The target was a bacterial DUF302 domain-containing protein.

Target sequence: MNRNEDLYCVESEKSVAQFVADFAEVVKKNDFVVNNYDTMNMKETFRAHGGTVPDEFDLHMMQVCKPTKADGSLTMNPERAIFMPKFVMVFSKDGKTQVRYLSYSADDIAAFVLDDPKFSESVGQTFVKIRSMIDEVK

Starting nanobody, numbered sequentially along the chain: EVQLVESGGGLVQPGRSLTLSCAASGFTIDPYLMGWYRQAPGKQRELVAAIEYDRTYYADSVKGRFTISRDNAKNSIYLQMNSLRPEDTALYYCAATKDWDGGPQYWGQGTQVTVSS

Modelled complex:
Amino acid sequence: MNRNEDLYCVESEKSVAQFVADFAEVVKKNDFVVNNYDTMNMKETFRAHGGTVPDEFDLHMMQVCKPTKADGSLTMNPERAIFMPKFVMVFSKDGKTQVRYLSYSADDIAAFVLDDPKFSESVGQTFVKIRSMIDEVK
Amino acid sequence: EVQLVESGGGLVQPGRSLTLSCAASGFTIDPYLMGWYRQAPGKQRELVAAIEYDRTYYADSVKGRFTISRDNAKNSIYLQMNSLRPEDTALYYCAATKDWDGGPQYWGQGTQVTVSS
Repeated sequence: MNRNEDLYCVESEKSVAQFVADFAEVVKKNDFVVNNYDTMNMKETFRAHGGTVPDEFDLHMMQVCKPTKADGSLTMNPERAIFMPKFVMVFSKDGKTQVRYLSYSADDIAAFVLDDPKFSESVGQTFVKIRSMIDEVK
Repeated sequence: EVQLVESGGGLVQPGRSLTLSCAASGFTIDPYLMGWYRQAPGKQRELVAAIEYDRTYYADSVKGRFTISRDNAKNSIYLQMNSLRPEDTALYYCAATKDWDGGPQYWGQGTQVTVSS
């Protein structure tokens, strides 16, 4: 695990709301969806479930998914499931919009999901694609 | 133009065998998860067998009776169906999935398998 390679960090001059709206459109353009669009705003979600955060708190946890179901892939090898959740975090910190995306190298993926040799390359390509979509918005 | 074309379906008596074929054109099957799905009337489509390079999967209902195989040189997959039962009656589809985190990109039109006395 290498922080500089695995954790993608971006600062944006857009507001959180603007970045989130633009990113949601970019993922649609690229054959993805934000699966949790209705619950991704964590201030609203916490308050709906009895939690409290200050009014200035602003965090969106955006789950990036394919619009079709991966039932075949996970049936072939359910160990793949640990990489299925793909979250891009967008939040306000010190008056600036911050974006965080944690992904892994092909070597790390191959170390965690054994005996599935082309899987790590395929997953790595997906992770690079997600970073490119973040770059398009920033 | 991408196509998947199934063949080899038909009407057979219980206990007999059939071999289904699926020929791909417009893309190479090598990097794809290739699968056989079936749908009986009034039921949901179900994955029956799948192959992704060396890895195979079989539904419990067909284990030991069905065998999936792949021939990359012919750009085709096959389903050998032995000891057929009336409950195997369905429309059988070939499908190709490239995305590890999504569903099939390409589907065939299907070939009917009917198993009855």

Every structure and binding outcome here was predicted by computation, not measured.

The first trial swapped Arg55→Leu in the binder's CDR2, and predicted affinity stayed about the same. Arginine had rested against the target's Met76 and Asn77 and hydrogen-bonded to the backbone of its Asp115. Leucine kept only the Met76 contact, but the binder's Glu52 and Tyr57 also settled against that methionine, perhaps offsetting the loss. The starting design remained the parent, the best version so far and the base for further swaps.

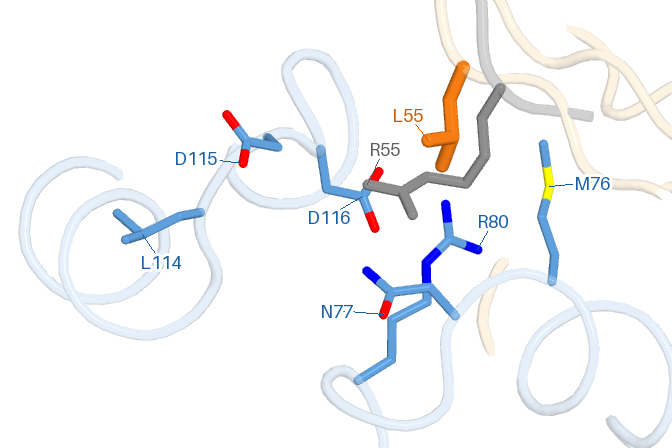
Arg55→Leu, with the old side chain in gray, the new one in orange, and target residues including Met76, Asn77 and Asp115 in blue. Dashes in these pictures mark polar contacts in a single prediction; the description keeps to bonds found in a majority of the models.

Gly103→Asp, in CDR3, decreased predicted affinity sharply. The glycine's backbone had hydrogen-bonded to target Thr68 and to the backbone of target Lys69. Such a close approach may leave little room for a side chain, although the variant could not be placed reliably enough to show its contacts.

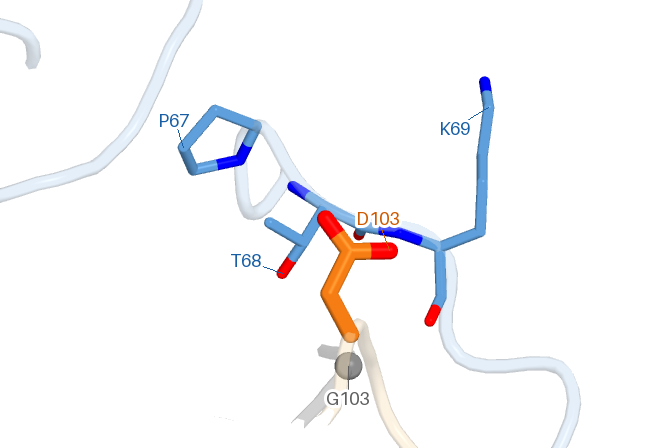
Gly103→Asp laid onto the parent's pose, beside target Pro67, Thr68 and Lys69.

With Tyr53→Trp in CDR2, predicted affinity was essentially unchanged. Tyrosine had only grazed the target's Pro117, while the larger tryptophan lay against neighboring Lys118. That contact brought no clear benefit, so tyrosine stayed.

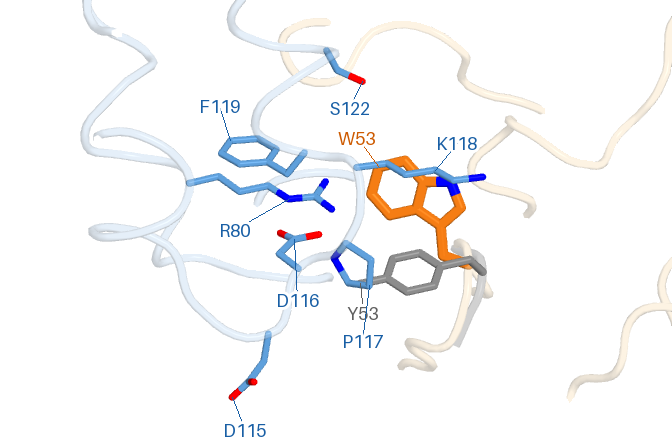
Tyr53→Trp near target Asp116, Pro117 and Lys118.

The next trial paired Asp99→Ser with Gly103→Arg in CDR3 and produced a large decrease in predicted affinity. In the parent, Asp99 formed a salt bridge with target Lys66, and Gly103 held the same loop at Thr68 and Lys69. The variant had no dependable pose. Removing a negative charge and adding a bulky positive one near these lysines was plausibly unfavorable, but neither swap could be blamed alone.

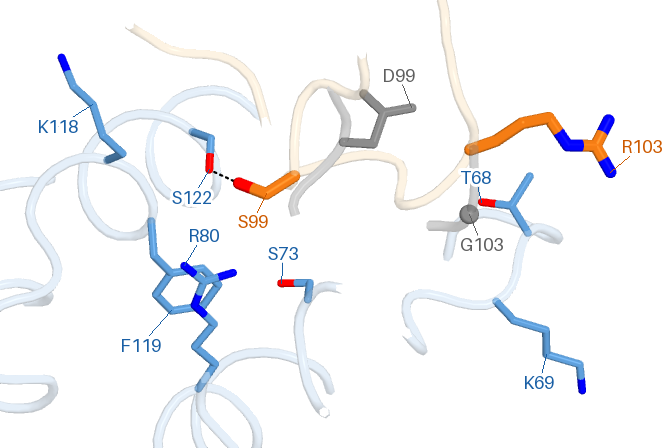
Asp99→Ser and Gly103→Arg, with target residues including Thr68, Lys69 and Ser73.

Predicted affinity also decreased steeply with Leu33→Lys in CDR1. Leucine had packed against the target's Met76, a natural pairing of hydrophobic side chains. Burying a charge there would probably be costly, though the modelled complex was too uncertain to say where the lysine went.

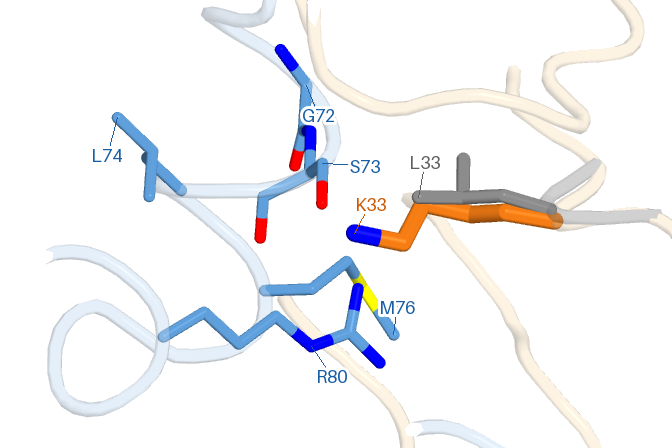
Leu33→Lys overlaid on the parent's pose, near target Ser73, Met76 and Arg80.

Pro31→Asp, also in CDR1, increased predicted affinity. Proline had made no consistent contact, whereas aspartate lay against target Lys118 and formed a salt bridge with it, a likely source of the gain. Elsewhere, binder Tyr53 gained a hydrogen bond to target Asp116, and binder Trp100 lost its packing against target Phe83 and Met84. This variant became the parent.

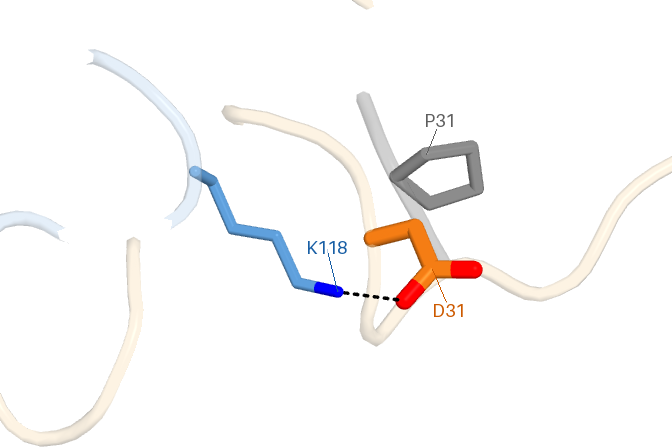
Pro31→Asp beside target Lys118.

Combining Tyr53→Pro in CDR2 with Asp101→Ser in CDR3 greatly decreased predicted affinity. In the new parent, Tyr53 lay along target residues Asp116 to Lys118, hydrogen-bonding at both ends. Binder Asp101 formed salt bridges with the target's Lys66 and Lys86 and a hydrogen bond with its Thr126. After the swaps, the nanobody sat differently, with proline making no lasting contact and serine touching target Lys69. Either set of losses could have mattered.

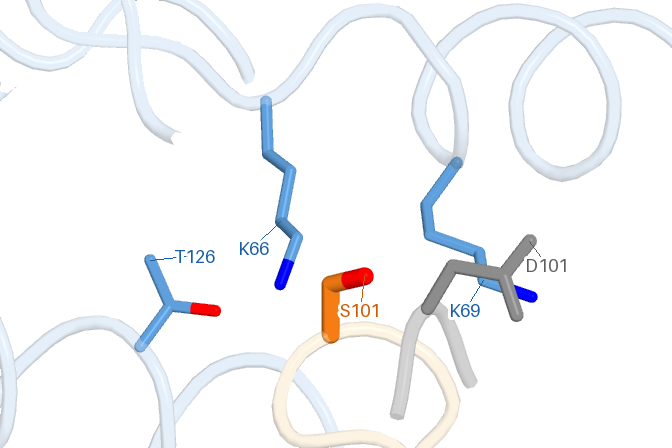
Asp101→Ser, with the parent laid onto the new pose, near target Lys66, Lys69 and Thr126.

Tyr57→Thr in CDR2 and Trp100→Tyr in CDR3 together increased predicted affinity. Threonine kept the old contacts with target Thr75 and Met76. Tyr100, like the tryptophan, nestled among the target's Arg80, Lys118, Phe119 and Ser122, with its backbone hydrogen-bonded to Ser73 and Ser122. Smaller shifts included a new hydrogen bond from binder Tyr37 to target Asp71, but the contacts did not clearly explain the gain. Both swaps were carried forward.

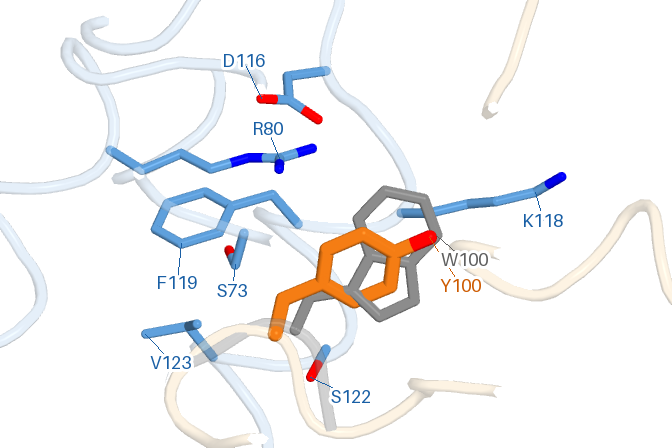
Trp100→Tyr among target Arg80, Lys118, Phe119 and Ser122.

Next came Thr57→Asn in CDR2 with Lys98→Leu in CDR3, and predicted affinity increased again. Asparagine touched target Met76 but not Thr75, while leucine preserved the backbone hydrogen bond that lysine had made to target Ser122. Over in CDR1, Asp30 and Asp31 gained packing against target Lys118, and Asp30 formed a salt bridge with it. The benefit may therefore have been indirect, and it could not be assigned to either swap. The parent now included both.

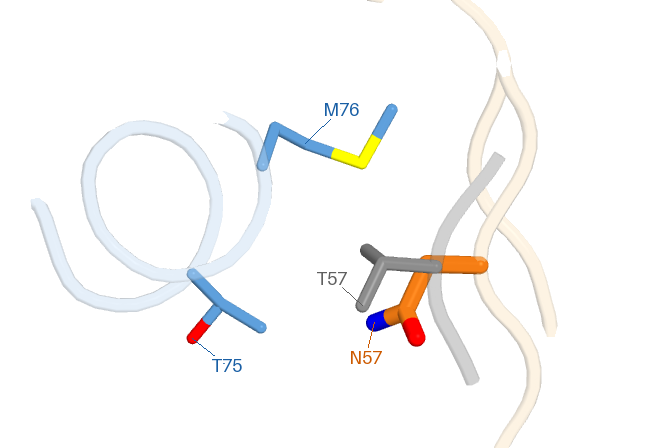
Thr57→Asn next to target Thr75 and Met76.

Tyr53→Trp returned alongside Gly103→Glu, and the pair decreased predicted affinity substantially. Tryptophan touched the target's Asp115 and Pro117 but lacked tyrosine's hydrogen bonds to Asp116 and the Lys118 backbone. Glutamate kept the backbone bond to target Lys69 but lost the one to Thr68, and binder Asp30 lost its salt bridge. Tryptophan's earlier neutral result might point to the glutamate, but it came in a parent where Tyr53 was scarcely engaged.

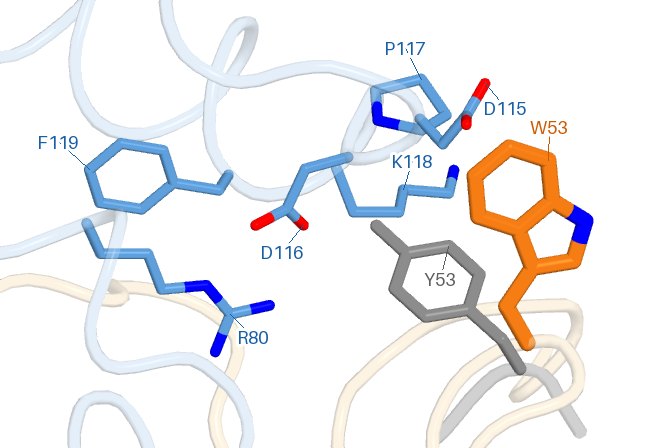
Tyr53→Trp alongside target Asp115, Asp116, Pro117 and Lys118.

A single CDR3 swap, Tyr100→His, decreased predicted affinity. Histidine still packed against the target's Lys118 and Phe119 and made hydrogen bonds with its Ser73 and Ser122, but it no longer reached Arg80. Binder Arg55 also lost a salt bridge to target Asp116. The smaller, more polar ring probably filled this site less well than tyrosine.

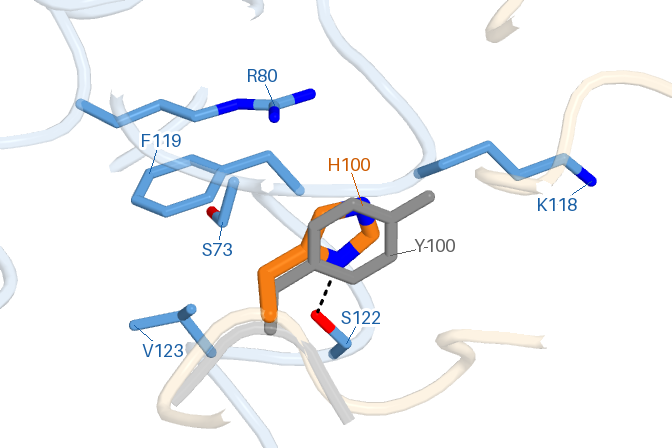
Tyr100→His amid target Ser73, Arg80, Phe119 and Ser122.

Further along CDR3, Gly102→Leu brought a steep decrease in predicted affinity. Glycine had only brushed the target's Lys66, Thr68, Lys69 and Ala70. Leucine packed against Lys66, but the binder's adjacent Gly103 lost its backbone hydrogen bond to target Thr68. The glycine's value seemed to lie in letting CDR3 fit closely against this loop.

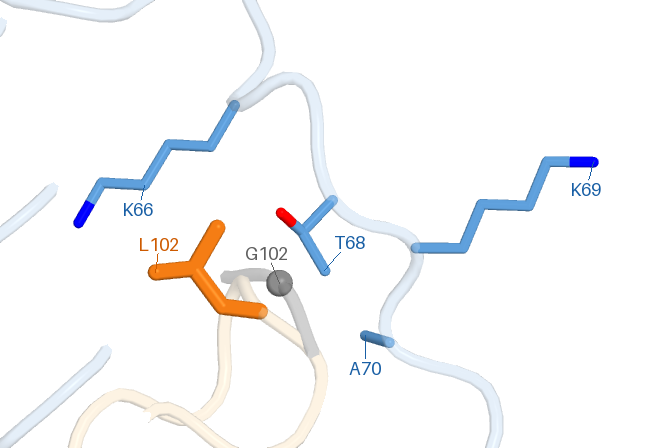
Gly102→Leu by target Lys66, Thr68, Lys69 and Ala70.

When Ala50→Lys was tried in CDR2, predicted affinity decreased greatly. Alanine had made only glancing contact with target Met76, and no trustworthy pose emerged for the variant. As at binder position 33, a long, charged side chain may have been hard to accommodate near the methionine.

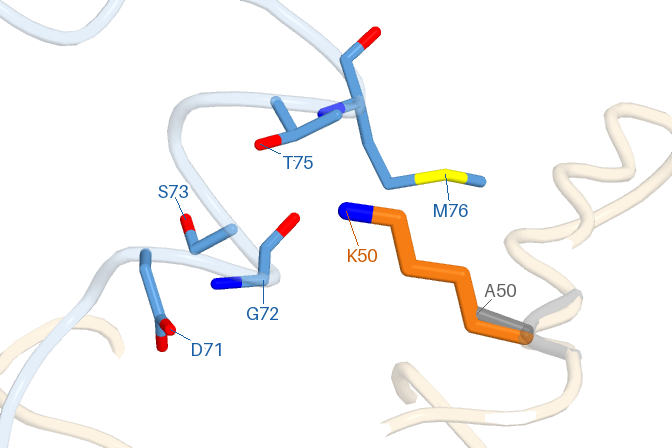
Ala50→Lys superimposed on the parent's pose, near target Ser73, Thr75 and Met76.

Tyr53→Asp led to a large decrease in predicted affinity. Aspartate formed a salt bridge with target Lys118, but gave up tyrosine's hydrogen bonds and its packing against target Asp116 and Pro117. Meanwhile, binder Asp30 lost its own salt bridge to that lysine. The new charge pair apparently just replaced an existing one, at the cost of a well-seated ring.

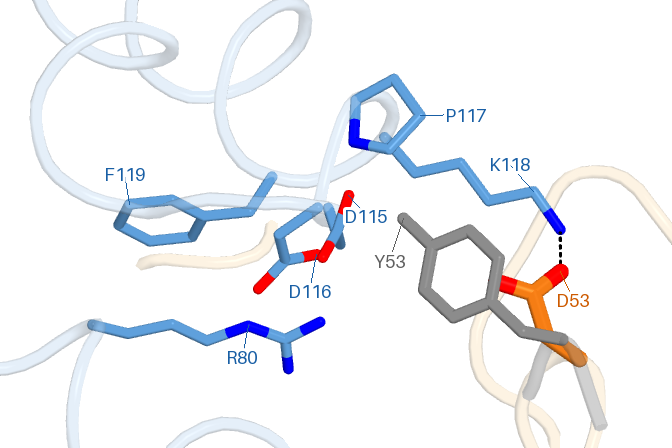
Tyr53→Asp with target Asp116, Pro117 and Lys118.

Tyr53→Pro, this time on its own, sharply decreased predicted affinity. Proline kept none of tyrosine's contacts along target Asp116 to Lys118, and binder Asp30 again lost its salt bridge. In this parent, the proline was damaging even with the binder's Asp101 intact.

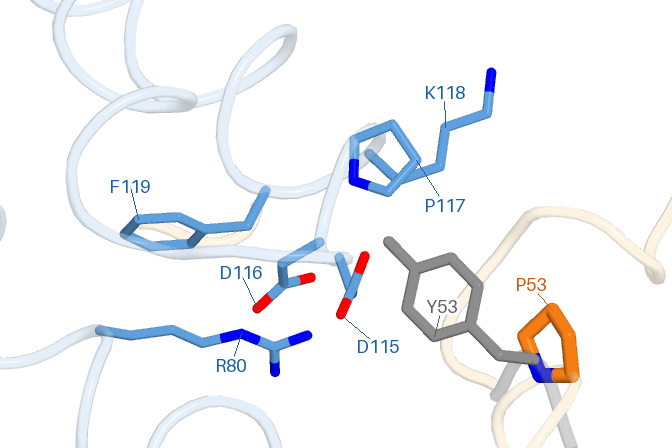
Tyr53→Pro beside the target stretch from Asp115 to Phe119.

The best design overall carried Pro31→Asp, Tyr57→Asn, Lys98→Leu and Trp100→Tyr. Its predicted affinity was far higher than that of the starting nanobody, and its interface was modelled with confidence.

Final sequence: EVQLVESGGGLVQPGRSLTLSCAASGFTIDDYLMGWYRQAPGKQRELVAAIEYDRTNYADSVKGRFTISRDNAKNSIYLQMNSLRPEDTALYYCAATLDYDGGPQYWGQGTQVTVSS

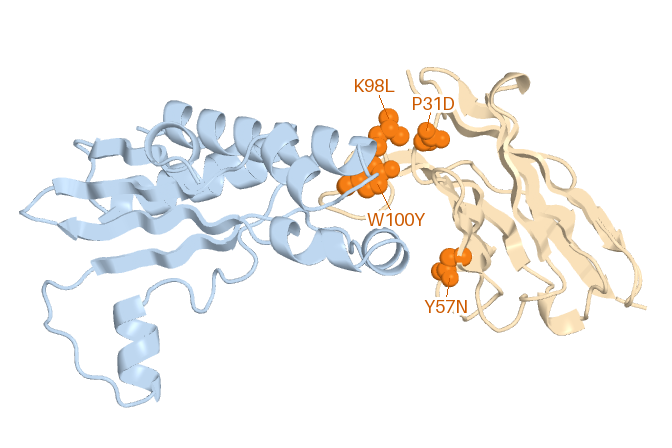
The whole final complex, with the target in pale blue, the binder in pale orange and the side chains that differ from the start as orange spheres.

Against this target, the predictions favored acidic binder residues facing the lysines: Asp30 and Asp31 at target Lys118, Asp99 at target Lys66, and Asp101 at target Lys86. Of these, only Asp31 was tested alone. They also favored tyrosine at binder position 53, packing and hydrogen-bonding along target Asp116 to Lys118, and at position 100, among target Arg80, Lys118, Phe119 and Ser122.

Near target Met76, the preferred binder had a hydrophobic Leu33 and a small Ala50, while positions 55 and 57 were more tolerant. Glycines at binder positions 102 and 103 appeared to allow the backbone to hydrogen-bond with target Thr68 and Lys69.

The predictions argued against lysine at binder position 33 or 50, larger residues in place of those glycines, proline or aspartate at 53, and histidine at 100. Even a new salt bridge was a poor trade when it came at the expense of existing packing and hydrogen bonds.